Mutating an antibody against a phage terminase small subunit-like domain

The starting design is an antibody Fv that sits against a positively charged, helical face of its target, a PBSX phage terminase small subunit-like N-terminal domain-containing protein from Paenibacillaceae. All structures and binding effects here are computed, not measured.

Target: MPRDRSTNRSAALKLWLKSGREMKLTEIADVLGTIASLIRKWKFVDKWDEIPLKRPRGAPGTTSDLSSIGTS

Starting design: VH: EVQLVESGGGLVQPGGSLRLSCAASGFTSEFSEINWVRQAPGKGLEWVGFIIYMENTVTTEYSTSVKGRFTISRDNSKNTLYLQMNSLRAEDTAVYYCARDEFESNRTFWGQGTLVTVSS VL: DIQMTQSPSSLSASVGDRVTITCRASSSWIDVHWYQQKPGKAPKLLIYDTSKLQSGVPSRFSGSGSGTDYTLTISSLQPEDFATYYCQQDEEPPFTFGQGTKLEIK

The predicted pose of the binder on its target:
């Protein structure tokens, strides 16, 4: 287990944002060697979804996103 | 050796109040999340709310169906959680479970539940 | 809120059968957990984080997911597996459950 929770807490957010919010929290947990349940609670307590977006979050596996690319 | 025991359920009239207890024993971690989950007779599971202990902070949140009516708190000894239920309605009739998620062990523990019946 | 839509609501099966139960999430990029509940008992966690088997749970239980679709599979039913099964997400509050699947003996 990592010994410094505040370091993993910051790193988890950074990885999630760098991925464009398209990385599962279980994947982040695997990269950092920590527990996914804890990352999910950091996301809630630290209000990750309220951080201003630079770009829209994509939804995996939906064809409607692909069809909208050509309309702007 | 690790146990959660709910108590305080019973029959209450609509508009009334009850306080449920969740007594915990055998736990060694200070980093945890405790959820209240209810199940109406013959129905599925419904999340009610949680309390999270994380470092020196305590965070609560509630489902929209109970927010403003239910409050989760802890006694000074930190061994018992309470669910204060006010302005009870017939749809609050359910078995109420407390469940503890220990972050460091990645384990979840459940009590056996306590029945709340809201009926005139 | 993330909705969890579980199907089927019930099914009948025989000992030895392979059974698959599905759960669809209204949001992407999450993992789901699977619980077993027998009458008069608290739920018991079987699978967490989509595919990870909880300690003490038989290996005939497995979970998988792709996109928004998640499955619980029992590879060879045993008599003790007749119960109700729930999926749940804890990505964000409210921590919603599926409606449940009642697995009955045929």
């Amino acid at each position: 287990m990592p010994r410094d929770r505040s370091t993993n807490r910051s790193a988890a957010l950074k990885l999630w944002l760098k991925s464009g919010r398209e990385m599962k929290l279980t994947e982040i947990a695997d990269v950092l060697g920590t527990i996914a349940s804890l990352i999910r609670k950091w996301k809630f307590v630290d209000k990750w979804d309220e951080i201003p977006l630079k770009r829209p979050r994509g939804a995996p596996g939906t064809t409607s996103d692909l069809s909208s690319i050509g309309t702007s | 050796e690790v146990q959660l025991v709910e108590s305080g359920g019973g029959l209450v009239q609509p508009g009334g109040s009850l306080r449920l207890s969740c007594a915990a024993s055998g736990f060694t971690s200070e980093f945890s999340e405790i959820n209240w989950v209810r199940q109406a007779p013959g129905k599925g599971l419904e999340w009610v709310g949680f309390i999270i202990y994380m470092e020196n902070t305590v965070t609560t949140e509630y489902s929209t169906s109970v927010k403003g009516r239910f409050t989760i708190s802890r006694d000074n000894s930190k061994n018992t959680l309470y669910l204060q239920m006010n302005s009870l309605r017939a749809e609050d009739t359910a078995v109420y479970y407390c469940a503890r998620d220990e972050f460091e062990s990645n384990r979840t523990f459940w009590g056996q539940g306590t029945l709340v019946t809201v009926s005139s | 809120d993330i909705q969890m839509t579980q199907s089927p609501s019930s099914l009948s099966a025989s000992v030895g059968d392979r059974v698959t139960i599905t759960c669809r999430a209204s949001s992407s990029w999450i993992d789901v957990h699977w619980y077993q509940q027998k009458p008069g008992k608290a739920p018991k966690l079987l699978i967490y984080d989509t595919s990870k088997l909880q300690s003490g749970v038989p290996s005939r239980f497995s979970g998988s997911g792709s996109g928004t679709d998640y499955t619980l599979t029992i590879s060879s039913l045993q008599p003790e597996d007749f119960a109700t099964y729930y999926c749940q997400q804890d990505e964000e509050p409210p921590f919603t459950f599926g409606q449940g699947t009642k697995l009955e003996i045929k």

H: and L: mark the heavy and light chains, each numbered sequentially; target residues have no prefix. H:Glu33 forms a salt bridge with Lys41, L:Asp49 with Arg40, and L:Asp90 with both. H:Phe50 and L:Pro93 rest against Phe44. Each design mutates the reference, the best so far.

Design 1. Problem: Do H:glutamate 33 to lysine, L:serine 28 to tyrosine, L:histidine 33 to lysine and L:lysine 52 to valine leave predicted binding better or worse? Solution: Much worse. No reliable pose emerges. H:Glu33 and L:Lys52 paired with Lys41 and Asp30, and the new lysines near Lys41 and Arg40 plausibly add repulsion.

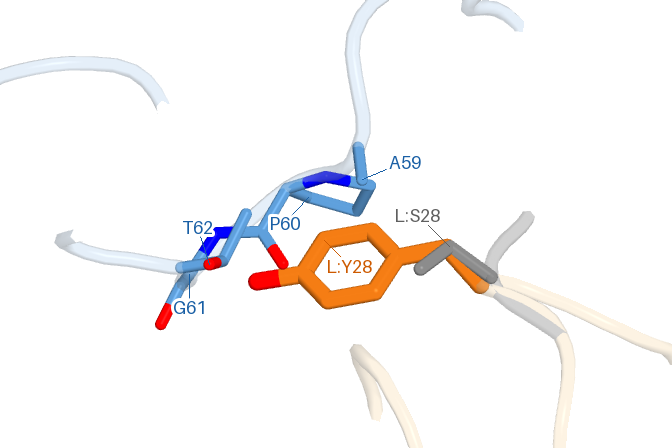
L:serine 28 to tyrosine, overlaid on the earlier pose near Pro60 and Gly61, with the old side chain gray, the new orange and target residues blue. Here and below, any dashes link polar atoms that lie close in one sampled model; some don't hold up in repeat predictions, and the text doesn't count them.

Design 2. Problem: Would H:glutamate 33 to tryptophan, H:threonine 59 to tryptophan, H:asparagine 106 to serine and L:tryptophan 29 to asparagine bind less well? Solution: Yes, far less well by prediction. The docking becomes uncertain. The acid facing Lys41 is gone and two bulky rings arrive, either of which could be responsible.

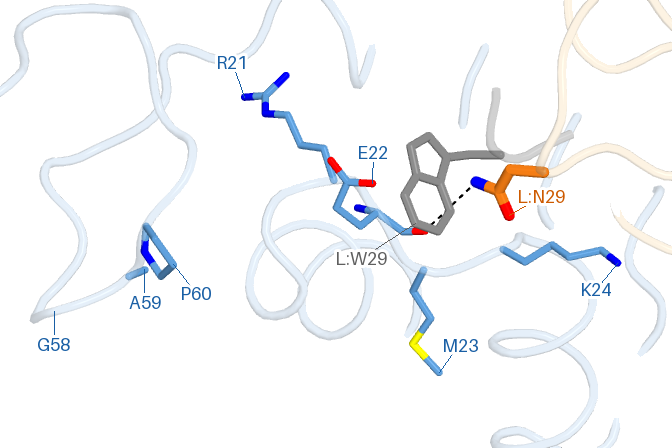
L:tryptophan 29 to asparagine, with Glu22 and Met23.

Design 3. Problem: Is a design with H:glutamate 33 to asparagine, H:isoleucine 52 to histidine, L:serine 28 to tyrosine and L:aspartate 49 to asparagine better, worse or the same? Solution: Far worse, as modelled. Amides cannot reproduce the salt bridges to Lys41 and Arg40, which may be why no dependable pose forms.

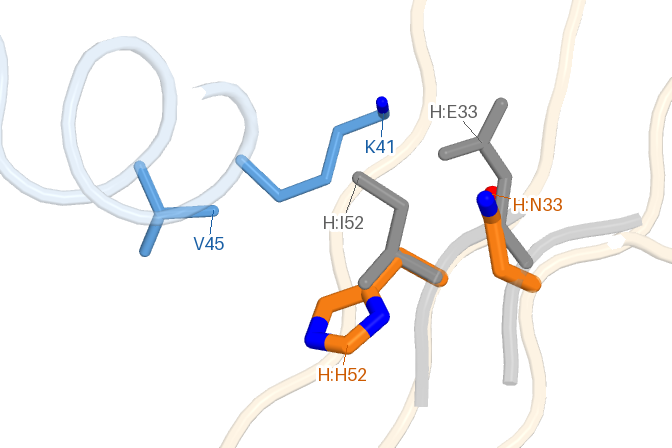
H:isoleucine 52 to histidine and H:glutamate 33 to asparagine, overlaid on the earlier pose beside Lys41 and Val45.

Design 4. Problem: Are L:isoleucine 30 to threonine, L:lysine 52 to methionine, L:aspartate 90 to asparagine and L:glutamate 91 to tryptophan predicted to strengthen or weaken binding? Solution: To weaken it greatly. The placement is unreliable. Charged partners for Asp30, Arg40, Lys41 and Lys43 vanish together, a likely cause.

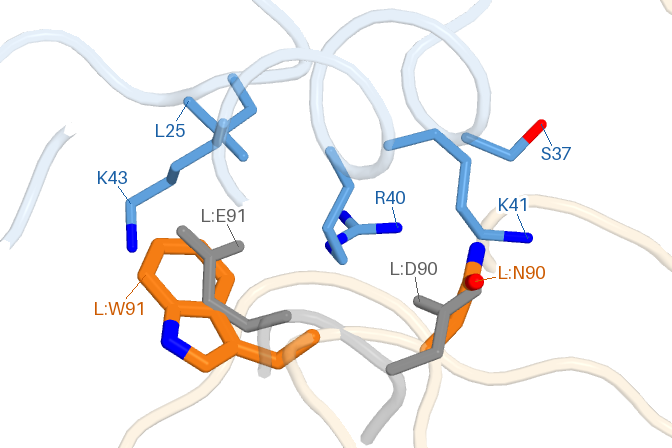
L:glutamate 91 to tryptophan and L:aspartate 90 to asparagine, with Arg40, Lys41 and Lys43.

Design 5. Problem: Is predicted binding better or worse with H:glutamate 104 to aspartate, L:tryptophan 29 to aspartate, L:glutamate 91 to asparagine and L:phenylalanine 95 to tyrosine? Solution: Worse. The old residues touched Arg5, Glu22, Lys43 and Lys41, respectively. Without a trustworthy new pose, losing the charge beside Lys43 is only one suspect.

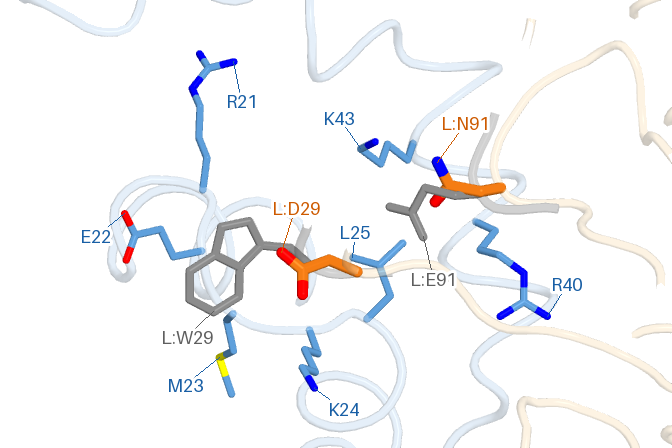
L:tryptophan 29 to aspartate and L:glutamate 91 to asparagine, with Glu22, Leu25 and Lys43.

Design 6. Problem: Would H:phenylalanine 103 to valine bind less well than the reference? Solution: No, it is predicted to bind far better, and becomes the reference. Valine still touches Leu38 and Lys41, and its smaller size seems to let neighbors resettle. H:Asp101 now pairs with Lys41 and H:Glu33 with Arg40, while L:Asp49 loses Arg40 and H:Ile52 shifts from Lys41 to Phe44.

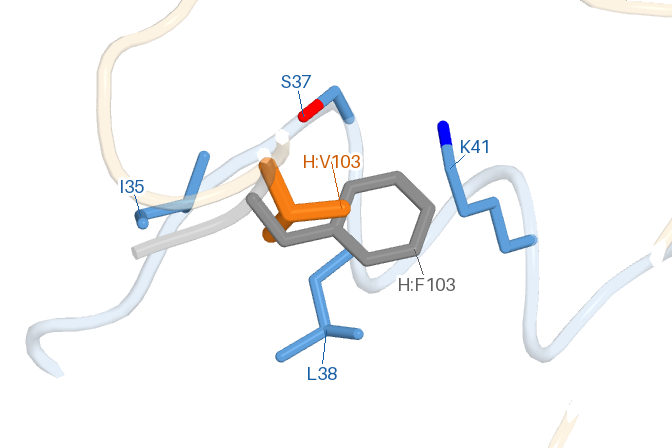
H:phenylalanine 103 to valine, with Leu38 and Lys41.

Design 7. Problem: Is L:aspartate 49 to glutamine better, worse or the same? Solution: Far worse in the prediction. The aspartate lay against Thr26, and glutamine yields no convincing pose. Even without the Arg40 bridge, a short acid appears to suit this spot.

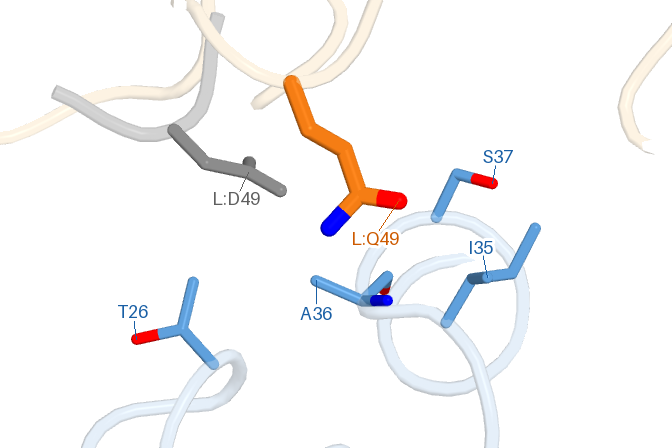
L:aspartate 49 to glutamine, with Thr26 and Ala36.

Design 8. Problem: Are H:glutamate 55 to aspartate and L:glutamate 91 to aspartate expected to strengthen or weaken binding? Solution: To strengthen it, so both carry forward. H:Asp55 keeps the Arg9 bridge. L:Asp91 trades contact with Leu25 for a salt bridge to Lys43, keeping its backbone hydrogen bond there. H:Thr59 reaches Val45 and L:Trp29 reaches Met23. Shorter acids may fit more snugly, though neither is tested alone.

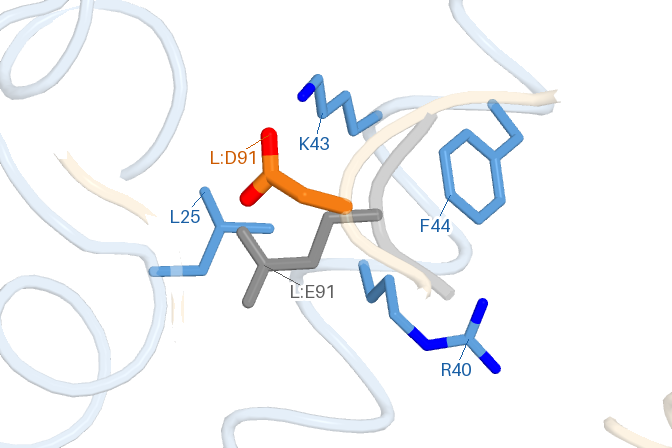
L:glutamate 91 to aspartate, with Leu25 and Lys43.

Design 9. Problem: Do H:glutamate 104 to tryptophan and L:isoleucine 30 to glutamine make modelled binding better or worse? Solution: Much worse. Previously near idle, these positions now engage: tryptophan meets Leu38, and glutamine hydrogen-bonds to the backbone of Met23 and Leu25. The new H:Thr59 and L:Trp29 contacts disappear, but that hardly explains so large a drop.

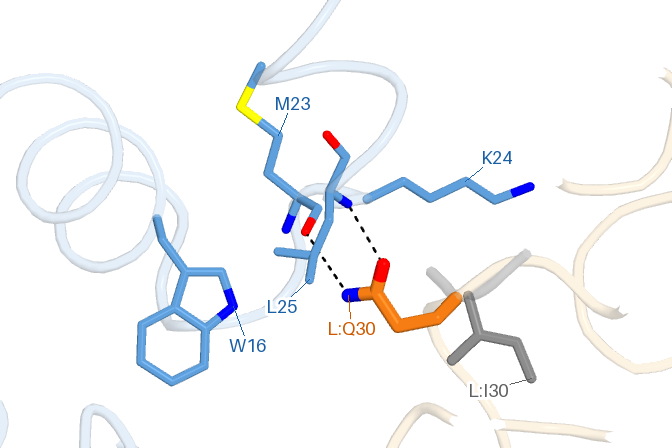
L:isoleucine 30 to glutamine, with Met23, Lys24 and Leu25.

Design 10. Problem: Would H:methionine 54 to leucine bind less well? Solution: No, about as well by prediction, and the reference stays. Leucine keeps Val45 but gives up Lys41 and Trp42, suggesting methionine's longer reach adds little.

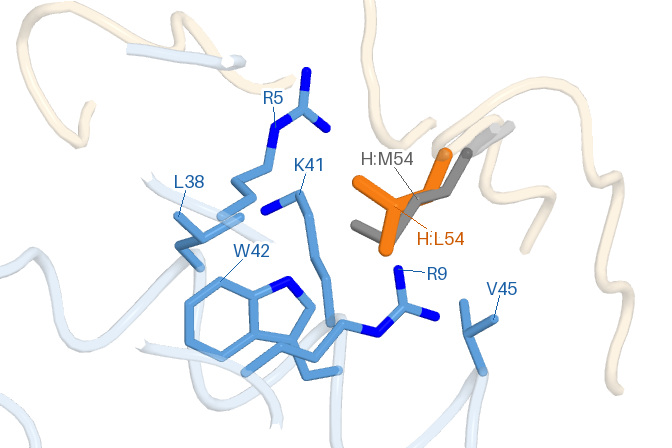
H:methionine 54 to leucine, with Lys41, Trp42 and Val45.

Design 11. Problem: Is H:methionine 54 to leucine with L:serine 51 to asparagine, L:glutamate 92 to asparagine and L:proline 93 to leucine better, worse or the same? Solution: Better, as computed, and all four enter the reference. L:Glu92 sat near the target's like-charged Asp49, whereas asparagine hydrogen-bonds to Lys43. L:Leu93 keeps Phe44, and L:Asn51 makes no lasting contact. H:Glu61 pairs with Lys47 and L:Asp49 regains Arg40, though L:Asp91 loses its Lys43 bridge. H:Leu54 alone was neutral, so the light-chain mutations probably contribute, perhaps by relieving repulsion.

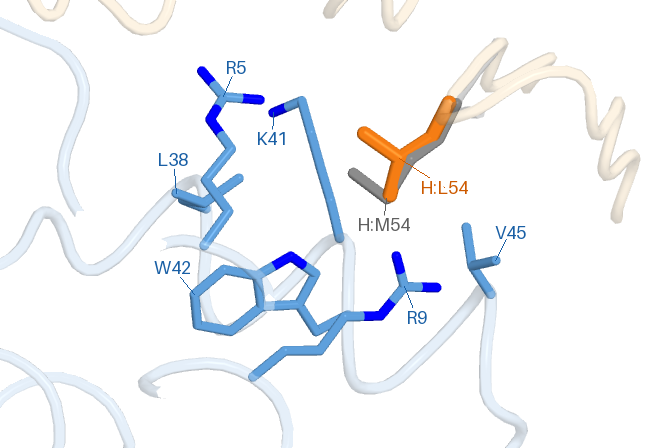
H:methionine 54 to leucine, with Arg9, Trp42 and Val45.

Design 12. Problem: Are H:glutamate 30 to serine and H:aspartate 101 to serine predicted to strengthen or weaken binding? Solution: Neither, so they are not kept. H:Glu30 had no stable contact to lose. H:Ser101 replaces the Lys41 salt bridge with a hydrogen bond, which apparently suffices.

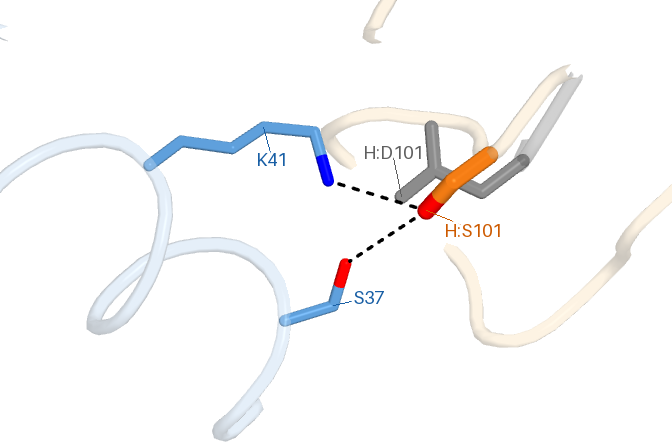
H:aspartate 101 to serine, with Ser37 and Lys41.

Design 13. Problem: Do H:isoleucine 52 to lysine, L:aspartate 49 to glycine, L:aspartate 90 to serine and L:aspartate 91 to tyrosine leave predicted binding better or worse? Solution: Far worse. No credible pose remains. All three aspartates paired with Arg40, and the lysine brings charge to a spot packed against Lys41, Phe44 and Val45; both changes probably hurt.

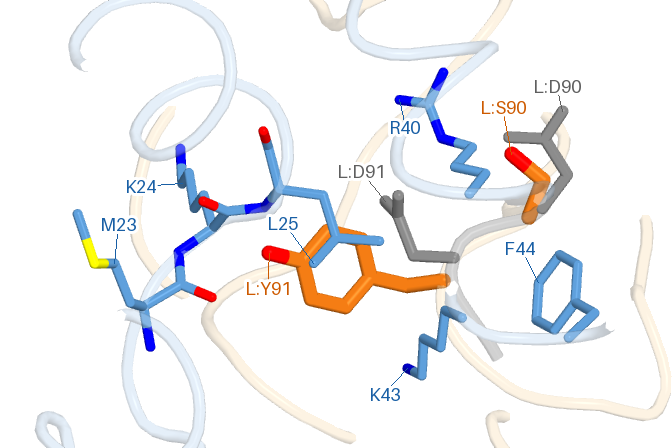
L:aspartate 91 to tyrosine and L:aspartate 90 to serine, overlaid on the earlier pose near Arg40 and Lys43.

Design 14. Problem: Would H:leucine 54 to valine and H:aspartate 55 to tyrosine bind less well? Solution: No, about as well in the model, leaving the reference unchanged. Valine holds Val45, while tyrosine only grazes Arg9. That salt bridge looks dispensable, unless gains such as H:Thr57 meeting Val45 offset it.

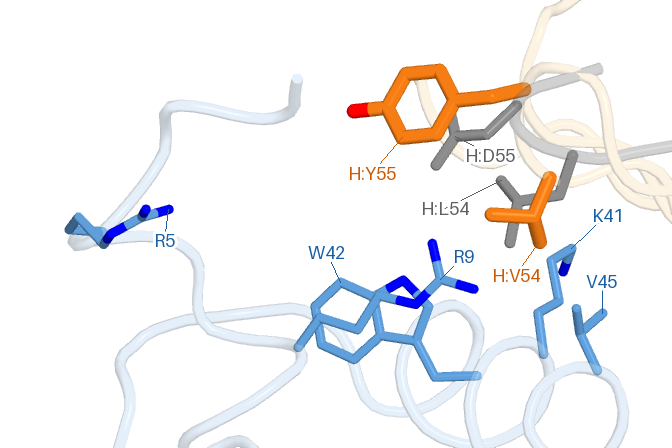
H:leucine 54 to valine and H:aspartate 55 to tyrosine, with Arg9 and Val45.

Design 15. Problem: Is H:isoleucine 52 to tryptophan with L:isoleucine 30 to tyrosine better, worse or the same? Solution: Far worse, by prediction. The pose is unresolved. Tryptophan may overfill the space by Lys41, Phe44 and Val45, but L:Ile30, which just brushed Lys24, also changed in designs 4 and 9 and could matter too.

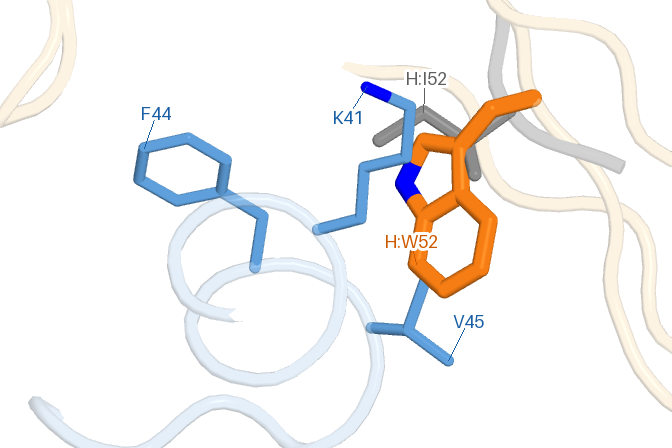
H:isoleucine 52 to tryptophan, overlaid on the earlier pose beside Lys41, Phe44 and Val45.

Design 16. Problem: Is L:tryptophan 29 to asparagine expected to strengthen or weaken binding? Solution: Neither, and the reference stands. Asparagine keeps Glu22 and loses Met23, so the ring seems optional, hinting that design 2 suffered from its other mutations.

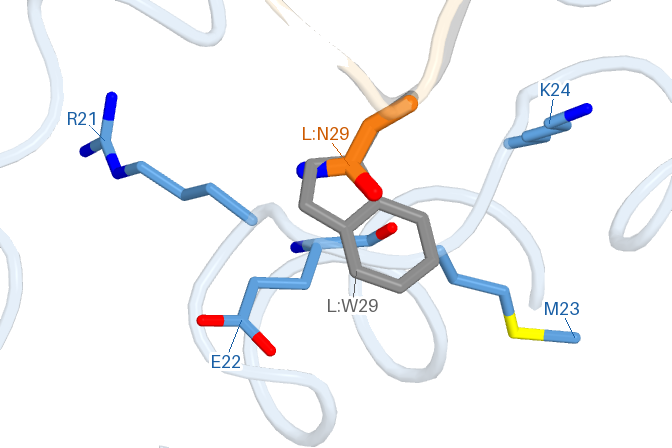
L:tryptophan 29 to asparagine, with Glu22 and Met23.

Design 17. Problem: Is computed binding better or worse with H:leucine 54 to methionine, L:tryptophan 29 to serine, L:aspartate 90 to leucine and L:glycine replacing aspartate 91? Solution: Much worse. Methionine regains Trp42 and serine hydrogen-bonds to Glu22's backbone, but both Arg40 bridges from L:Asp90 and L:Asp91 go, and H:Ile52 leaves Phe44. Since H:54 and L:29 tolerated earlier changes, the missing acids are the likeliest cause.

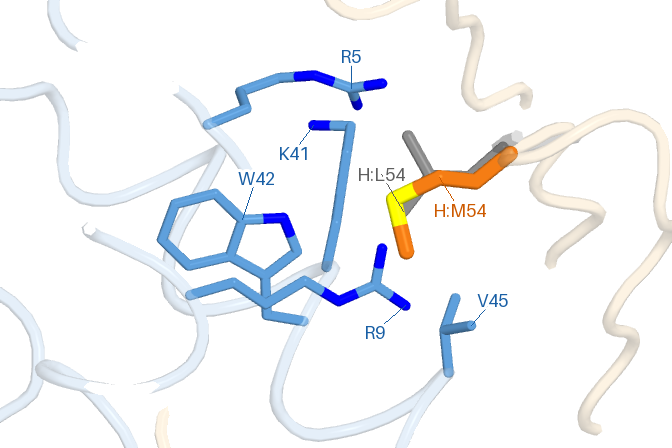
H:leucine 54 to methionine, with Trp42 and Val45.

The best overall is design 11, which also carries the mutations of designs 6 and 8. It has a confidently modelled interface and is predicted to bind far better than the start.

Final design: VH: EVQLVESGGGLVQPGGSLRLSCAASGFTSEFSEINWVRQAPGKGLEWVGFIIYLDNTVTTEYSTSVKGRFTISRDNSKNTLYLQMNSLRAEDTAVYYCARDEVESNRTFWGQGTLVTVSS VL: DIQMTQSPSSLSASVGDRVTITCRASSSWIDVHWYQQKPGKAPKLLIYDTNKLQSGVPSRFSGSGSGTDYTLTISSLQPEDFATYYCQQDDNLPFTFGQGTKLEIK

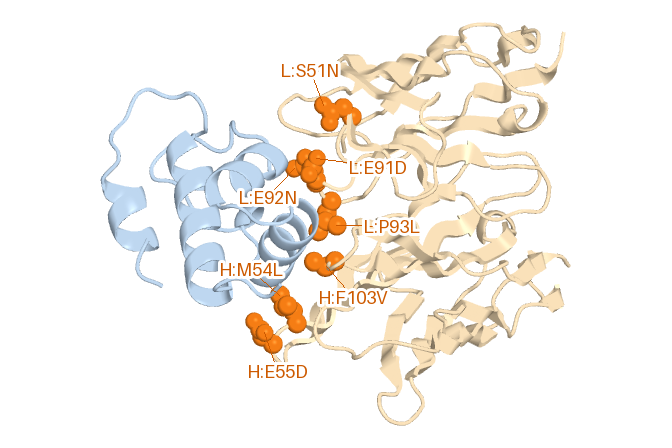
The final complex, with the target pale blue, the binder pale orange and side chains that differ from the start as orange spheres.

For this target, the predictions favor acids around Arg40 and Lys41: aspartates at L:49, L:90 and L:91, and glutamate at H:33. Of these, only L:49 was mutated alone. They also favor a hydrophobic cover for Phe44 and Val45, from H:Phe50, H:Ile52, H:Leu54, L:Leu93 and L:Phe95, along with valine over phenylalanine at H:103 and probably a neutral residue at L:92. Positions H:54, H:55, H:101 and L:29 tolerate some variation. They argue against removing the central acids, placing lysines near the basic helix, or putting bulky or polar residues in place of H:Ile52 and L:Ile30, though those two changed only alongside other mutations.